# Editing a minibinder against a DUF3347 protein

Our target, a DUF3347 domain-containing protein from Flavobacteriaceae: MKKILVYAMAAFLVACGENKSGNKSEEQVLEVDTLAEKKEAQKHVSAERDAVIEDELIASVYDQYNKIKTALVNSDPKTAKMVAVELIKSAGPELENTGLRESLSVMGNTENIDEQRESFSAFTAVVKNMVEGKISSGTIYYDYCPMAFNGKGAYWLTNEENIQNPYFGDKMLNCGTVDAKLQ

Our starting binder, 63 residues long: MSNEEELKIALQILREIIKAIIKEFVKLYKELPIKDEELKFKVMQIYWDIYMAARKLIKEKYQ

This is the structural model for those sequences.
């Protein structure tokens, strides 16, 4: 008997009970769209920040973080690199001891998305430390995917409860749960 | 203990079982003897879908 059969049988049994994870109306998306609409349907957009961060420098860093996260959700390493480079350039002396420049160095020097995603976890930790205690109203969500990096798991920050995974993009977009709410 | 309290305890235990499922899926994924990385990743997607379906079922039927 094959070990692969055992794993497949488990998946099979559960599929009887349910629809698929997530909203099937998006479909299998891939069947109802023209090529142009298919490209538009595959481009994910972040919700606008509802959280109020009074420190405008920290707010700007977080908003650039969110652009990098969104680029990774869309599997767009060129945009992730471009935003990382711009954030490194704009990080002034007030941010020298935050670890921000170090956390961005890989993303700013590669277009390999796997390398960018591997470094994004450290970047998330830096930005989380910067925003904690600085949110005067609203919420930033702290999400977790247990399957990232061969089961090591990884976190990200987001403006919305809807799960858009930056470590897998469309390959496993809904991998995540809200682990905490920052306020 | 009332029937309502007993049901709450049973549902809490069931939720803990569902949380344990994803940990076991991660362990099993690491042990898969599949060389084709794309095929192996499709199995991970199925494991995640099973976990999400189980969470949804518990929420809908027992909450």
């Amino acid at each position: 008997m094959k070990k692969i059969l055992v794993y497949a049988m488990a998946a099979f049994l559960v599929a009887c009970g349910e629809n698929k994870s997530g909203n099937k109306s998006e479909e299998q998306v891939l069947e109802v769209d023209t090529l142009a609409e298919k490209k538009e349907a595959q481009k994910h957009v972040s919700a606008e920040r509802d959280a109020v961060i009074e420190d405008e420098l920290i707010a700007s860093v977080y908003d650039q973080y969110n652009k990098i996260k969104t680029a990774l959700v869309n599997s767009d390493p060129k945009t992730a690199k471009m935003v990382a480079v711009e954030l490194i350039k704009s990080a002034g002396p007030e941010l020298e001891n935050t670890g921000l420049r170090e956390s961005l160095s890989v993303m700013g020097n590669t277009e390999n998305i796997d390398e960018q995603r591997e470094s994004f976890s450290a970047f998330t930790a830096v930005v989380k430390n910067m925003v904690e205690g600085k949110i005067s109203s609203g919420t930033i969500y702290y999400d977790y995917c247990p399957m990232a990096f061969n089961g090591k798991g990884a976190y990200w920050l987001t403006n919305e409860e809807n799960i858009q995974n930056p470590y897998f993009g469309d390959k496993m977009l809904n991998c995540g749960t809200v682990d905490a709410k920052l306020q | 203990m009332s029937n309502e309290e007993e049901l709450k305890i049973a549902l809490q235990i069931l939720r803990e079982i569902i949380k344990a499922i994803i940990k076991e899926f991660v362990k099993l994924y690491k042990e898969l003897p599949i060389k084709d990385e794309e095929l192996k990743f499709k199995v991970m997607q199925i494991y995640w879908d099973i976990y999400m379906a189980a969470r949804k079922l518990i929420k809908e039927k027992y909450q």

The site lies near the target's C-terminus. Strands supply Tyr144, Tyr155, Thr177 and Asp179, while loops supply Pro146, Met147, Asn150 to Gly153, Phe168, Lys171, Met172 and Asn174 to Gly176. We approach it with a binder of two helices, which the model cannot initially place with confidence.

Every structure and binding outcome here is a computed prediction, not a measurement. We compare each mutant with the baseline, the best design so far.

## I22L and D49L

Placed in the baseline, I22L and D49L leave predicted binding about where it was. The first reshapes a hydrophobic side chain on helix 1, and the second removes a charge from helix 2. Neither design docks convincingly, so we have no contacts to compare.

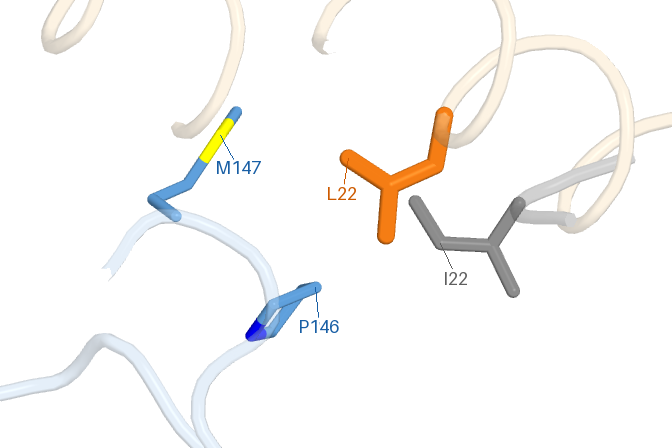
I22L near target Pro146 and Met147, with the old side chain gray, the new one orange and target residues blue. Each close-up shows one of several predicted models, with close polar atoms joined by dashes; the description keeps to bonds found in a majority of the models.

## M52L

In the presence of M52L, modelled binding appears unaffected. A flexible methionine on helix 2 becomes a branched leucine, and the binder's placement remains uncertain.

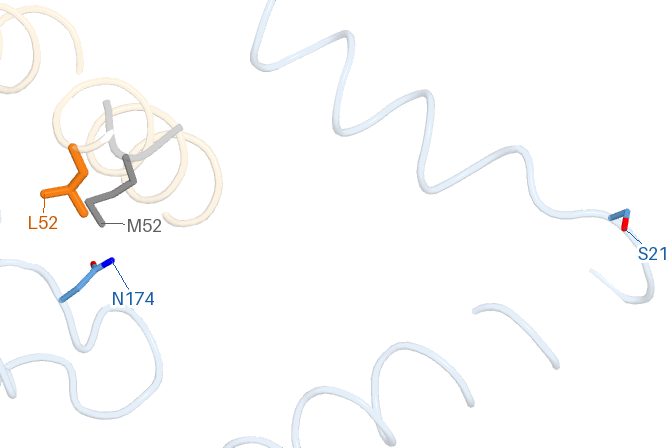
M52L with target Ser21 and Asn174.

## K30N

Incorporating K30N is not expected to alter affinity. Helix 1 trades a long, positive side chain for a short, neutral one, still without a reliable pose. We keep the starting design.

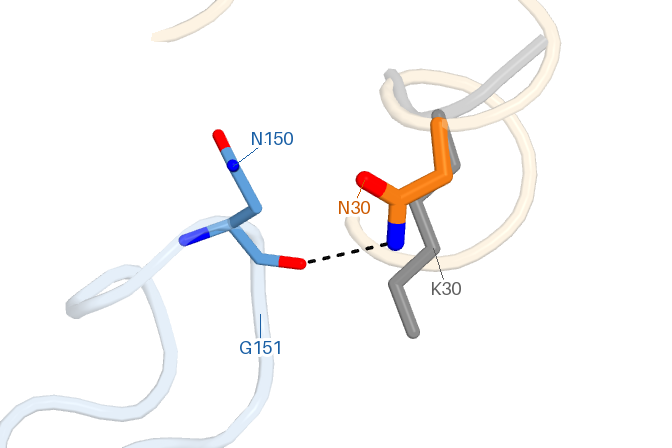
K30N with target Asn150 and Gly151.

## F41E and R55Q

F41E with R55Q, versus the baseline: weaker, by prediction. Helix 2 exchanges an aromatic ring for an acid and loses a positive charge. With neither design reliably placed, contacts cannot explain the decline, and we drop both edits.

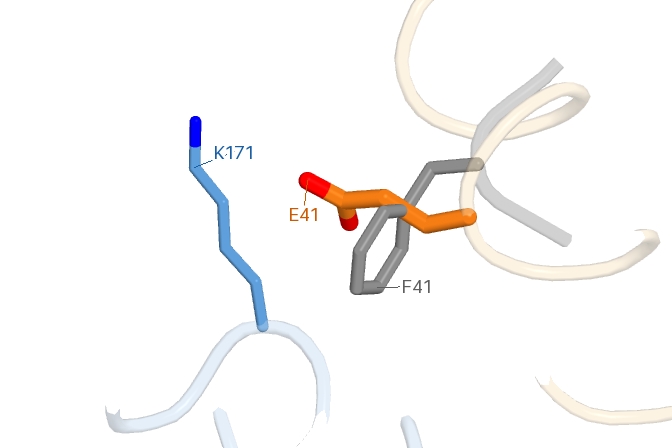
F41E with target Lys171, the old binder laid onto the new pose.

## L28M and F41Y

With L28M and F41Y, the interaction is predicted to be strongly favoured. Now we have a pose to read. On helix 2, the binder's Tyr41 rests against target Phe168 and Lys171, while Met28 on helix 1 makes no consistent contact.

Tyrosine keeps a ring to meet phenylalanine and the hydrocarbon stem of lysine, and adds a hydroxyl that is comfortable near water. That may suit this patch, but the edits arrive together, so neither can claim the gain alone. Both enter the baseline.

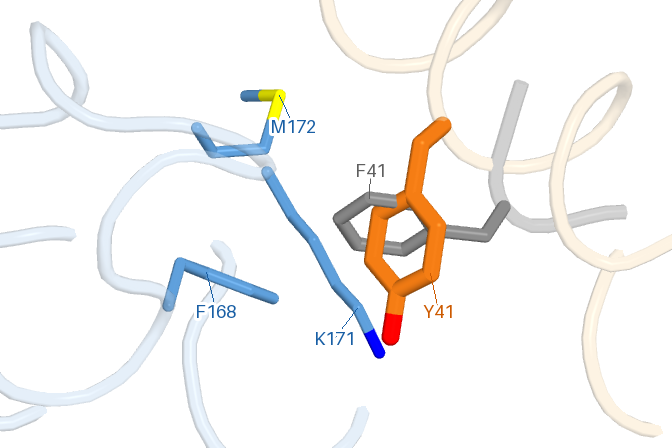
F41Y with target Phe168, Lys171 and Met172.

## K23W and Q45E

We try K23W with Q45E, and modelled binding drops sharply. In the baseline, Lys23 on helix 1 hydrogen-bonds to target Tyr144 and lies along Pro146 and Gly151. Gln45 on helix 2 meets target Met172 and hydrogen-bonds to Asn174.

The mutant can no longer be placed with confidence. Tryptophan lacks lysine's flexible reach, and glutamate puts a charge beside a methionine, so either could be responsible.

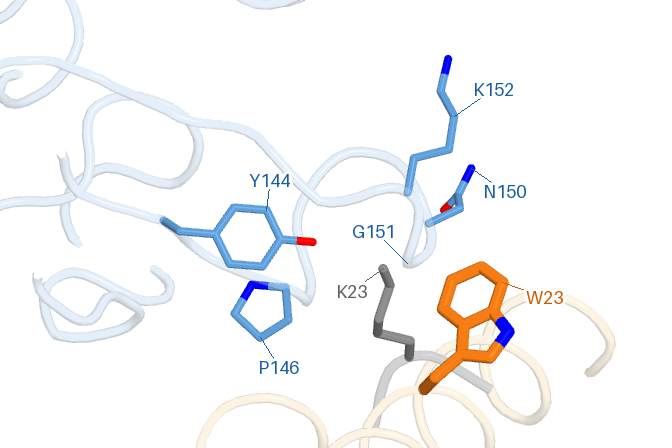
K23W with target Tyr144, Pro146 and Gly151, the mutant laid onto the earlier pose.

## V26I

Placed in the baseline, V26I shifts predicted binding unfavourably. Val26 on helix 1 sits against target Met147, Asn150 and Gly151, and isoleucine keeps only the methionine and glycine. Elsewhere, the binder's Lys19 loses Pro146, Lys23 loses Gly151 and Gln45 loses Met172. One extra carbon may be enough to prop the helices away from the surface, so valine stays.

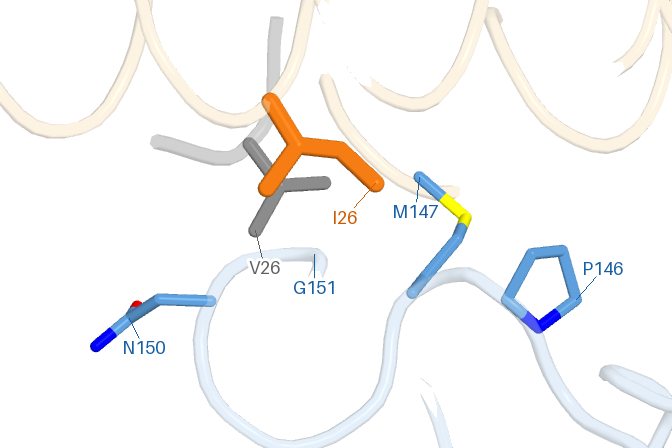
V26I with target Pro146, Met147, Asn150 and Gly151.

## M44L and D49A

In the presence of M44L and D49A, computed binding appears greatly diminished. Met44 on helix 2 reaches target Met147, Phe168 and Met172, whereas the shorter leucine misses Phe168. Asp49 only grazes target Asn174, and alanine holds no contact.

The binder moves, and its Gln45 trades the hydrogen bond to Asn174 for one to the backbone of target Lys171. Methionine's reach across this hydrophobic cluster plausibly matters, though the pair prevents a firm assignment.

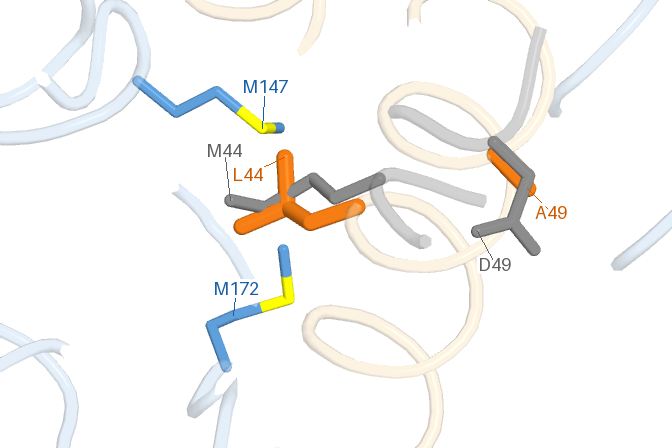
M44L and D49A with target Met147 and Met172, the old binder laid onto the new pose.

## K23P and Q45D

Incorporating K23P and Q45D is predicted to reduce affinity severely. Pro23 keeps none of lysine's contacts, and Asp45 loses target Asn174 and merely brushes Met172. The binder's Tyr41 gains Met172, but Lys19 loses Pro146, Ile22 loses Met147 and Met44 loses Phe168.

Proline cannot donate the backbone hydrogen bond a helix needs, and aspartate is shorter than glutamine and charged. Either could loosen the fit.

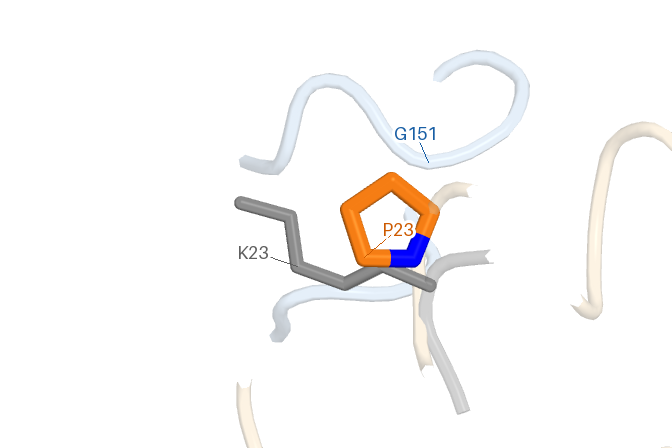
K23P with target Gly151, the old binder laid onto the new pose.

## K23E and R55K

K23E with R55K, versus the baseline: much weaker in the model. Glu23 makes no lasting contact, and Lys55 on helix 2 only skims target Thr177, where arginine rested. The binder's Lys19 again loses Pro146, and Gln45 loses Met172.

Tryptophan, proline and glutamate all fail to reproduce Lys23's contacts, suggesting that this pose relies on a long, flexible side chain there. Each comes with a second edit, however. Our baseline stands.

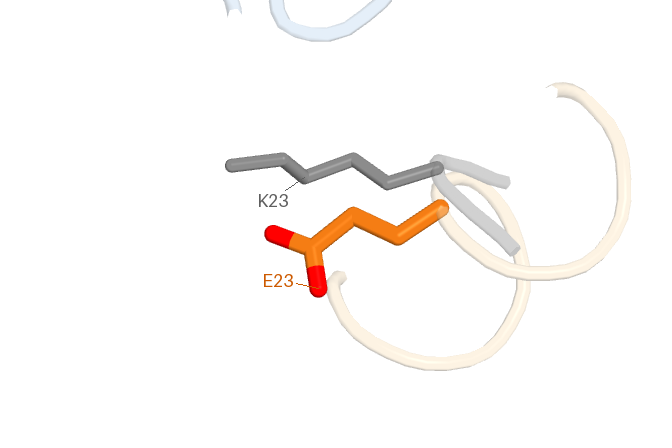
K23E, with the old binder laid onto the new pose and no target residue close enough to draw.

## L39E

With L39E, the interaction is expected to be strongly favoured. Yet neither leucine nor glutamate at this helix 2 position holds a contact with the target. What changes is the pose. On helix 1, Arg15 now lies against target Tyr144 and forms a salt bridge with Asp179, and Ile18 meets Pro146. Lys23 gives up Tyr144, Pro146 and Gly151.

So a single edit outside the interface rearranges it. Perhaps removing a hydrophobic side chain discourages a competing arrangement, but the contacts do not reveal the cause. Glu39 joins the baseline.

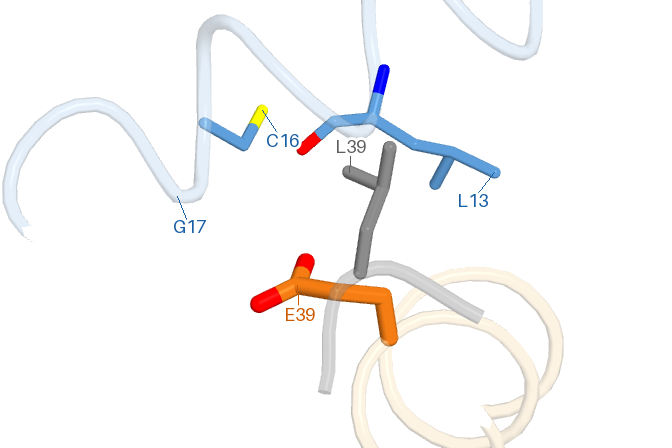
L39E with target Leu13, Cys16 and Gly17, the old binder laid onto the new pose.

## K19M and R55Y

We try K19M with R55Y, and modelled binding holds steady. Lys19 on helix 1 hydrogen-bonds to target Tyr144 and the backbone of Lys152, with its stem along Pro146, Gly151 and Lys152. Methionine preserves the packing but loses both bonds. Tyr55 sits more fully against target Thr177 than arginine does.

As the binder shifts, its Lys23 regains Gly151, Tyr47 bonds to the backbone of target Ala8, and Tyr51 loses Pro146. Its Glu38 also nears the like charge of target Glu37. Gains and losses may cancel, and we keep neither edit.

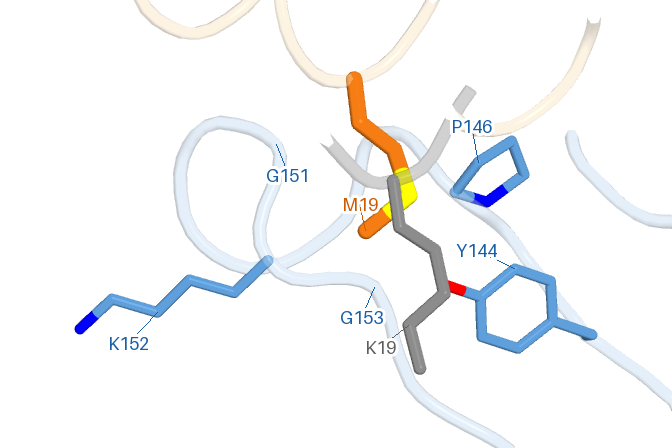
K19M with target Tyr144, Pro146, Gly151 and Lys152.

## K23R and M52K

Placed in the baseline, K23R and M52K leave predicted binding essentially unchanged. Arginine, like lysine in this pose, only brushes target Asn150, so position 23 now seems peripheral. Lys52 gives up methionine's contact with target Thr177.

The binder shifts, its Tyr51 leaves Pro146, and its Met28 and Ile46 pick up target Tyr7 and Leu13, respectively. These N-terminal contacts may offset the losses, but we carry nothing forward.

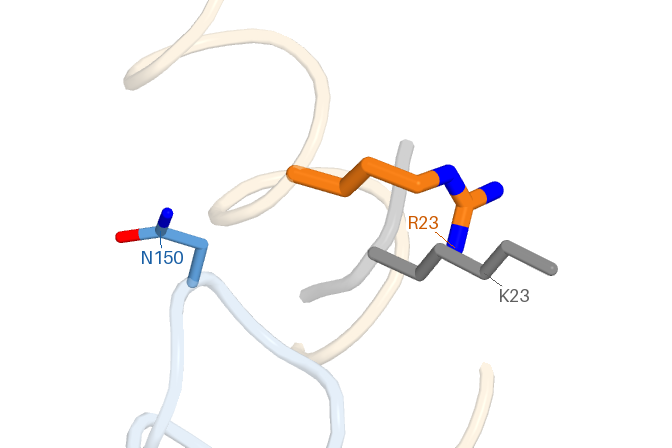
K23R with target Asn150.

## Y47A

In the presence of Y47A, computed binding appears unaffected. Tyr47 on helix 2 makes only glancing contact with target Met147, as does alanine, and the binder's Lys23 gains Gly151. The ring seems to contribute little, though removing it brings no advantage.

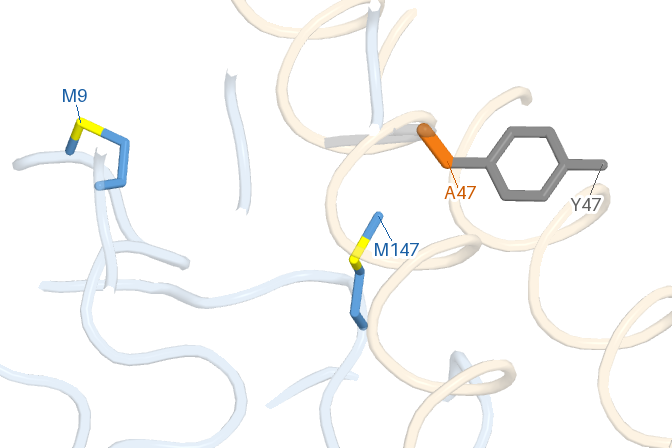
Y47A with target Met9 and Met147.

## E38D

Incorporating E38D is predicted to leave affinity much the same. The pose shifts, but neither acid at this helix 2 position engages the target consistently. Shortening an unengaged side chain while keeping its charge apparently matters little.

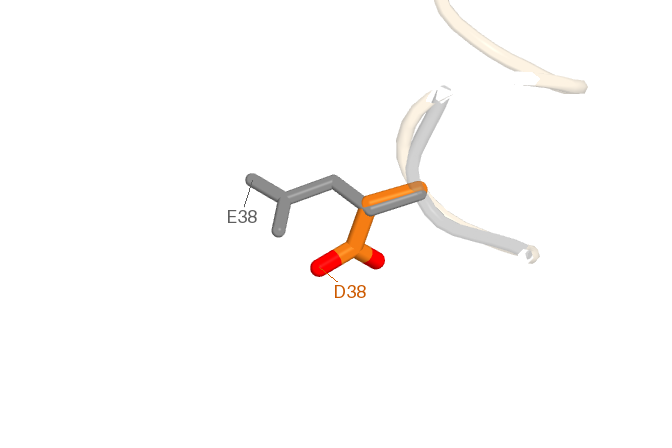
E38D, with the old binder laid onto the new pose and no target residue within drawing range.

## P33E and Y47F

P33E with Y47F, versus the baseline: about equivalent, by prediction. Position 33, in the binder's loop, stays clear of the target with either residue. In a shifted pose, Phe47 exchanges tyrosine's faint contact with target Met147 for packing against Leu13. As with alanine, position 47 appears tolerant, and the baseline is unchanged.

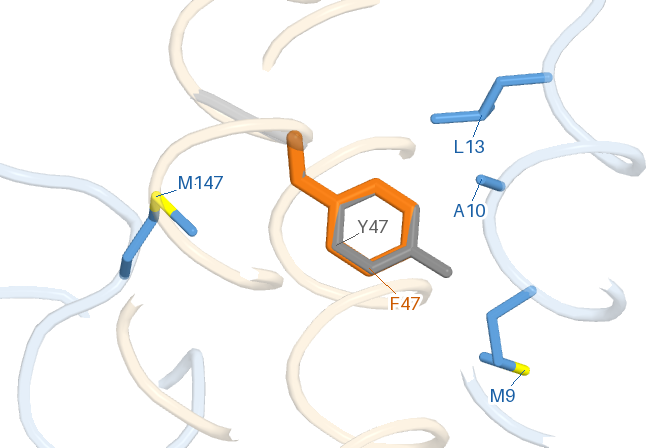
Y47F with target Met9, Ala10, Leu13 and Met147, the old binder laid onto the new pose.

## What this target wants

The best design carries L28M, L39E and F41Y, with a confidently modelled interface and far better predicted binding than the start.

Its sequence: MSNEEELKIALQILREIIKAIIKEFVKMYKELPIKDEEEKYKVMQIYWDIYMAARKLIKEKYQ

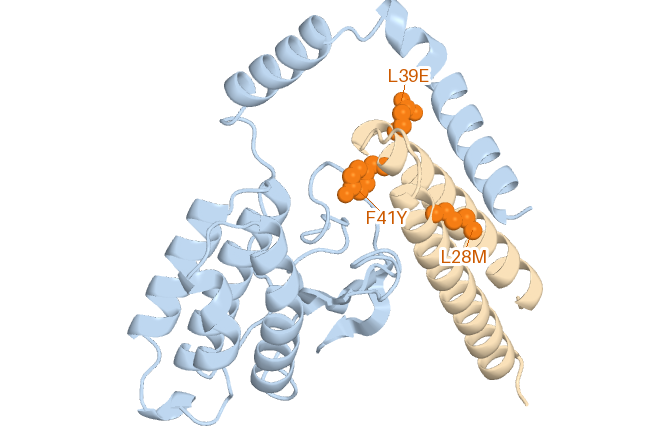
The final complex, with the target pale blue, the binder pale orange and side chains that differ from the start as orange spheres.

The predictions favour hydrophobic cover over target Pro146 and Met147. Helix 1 supplies Ile18 and Ile22, with a compact Val26 against Asn150. Beside them, long basic side chains combine packing with polar bonds: Arg15 reaches target Tyr144 and Asp179, and Lys19 reaches Tyr144 and the Lys152 backbone, although methionine is tolerated there alongside R55Y.

On helix 2, they favour an aromatic Tyr41 against target Phe168 and Lys171, a flexible Met44 spanning Met147, Phe168 and Met172, and a neutral Gln45 bonding to Asn174. The binder's Trp48 covers target Pro146, Met147 and Asn174 through Thr177, and hydrogen-bonds to the Asn174 backbone. It looks central, though no mutant tests it. Tyr51 and Met52 complete the edge at target Pro146 and Thr177. Away from the interface, glutamate is much preferred to leucine at binder position 39.

The predictions argue against extra bulk at binder position 26. More tentatively, since the evidence comes from paired edits before Glu39 is in place, they discourage acids at 41 and 45, leucine at 44, and tryptophan, proline or glutamate at 23.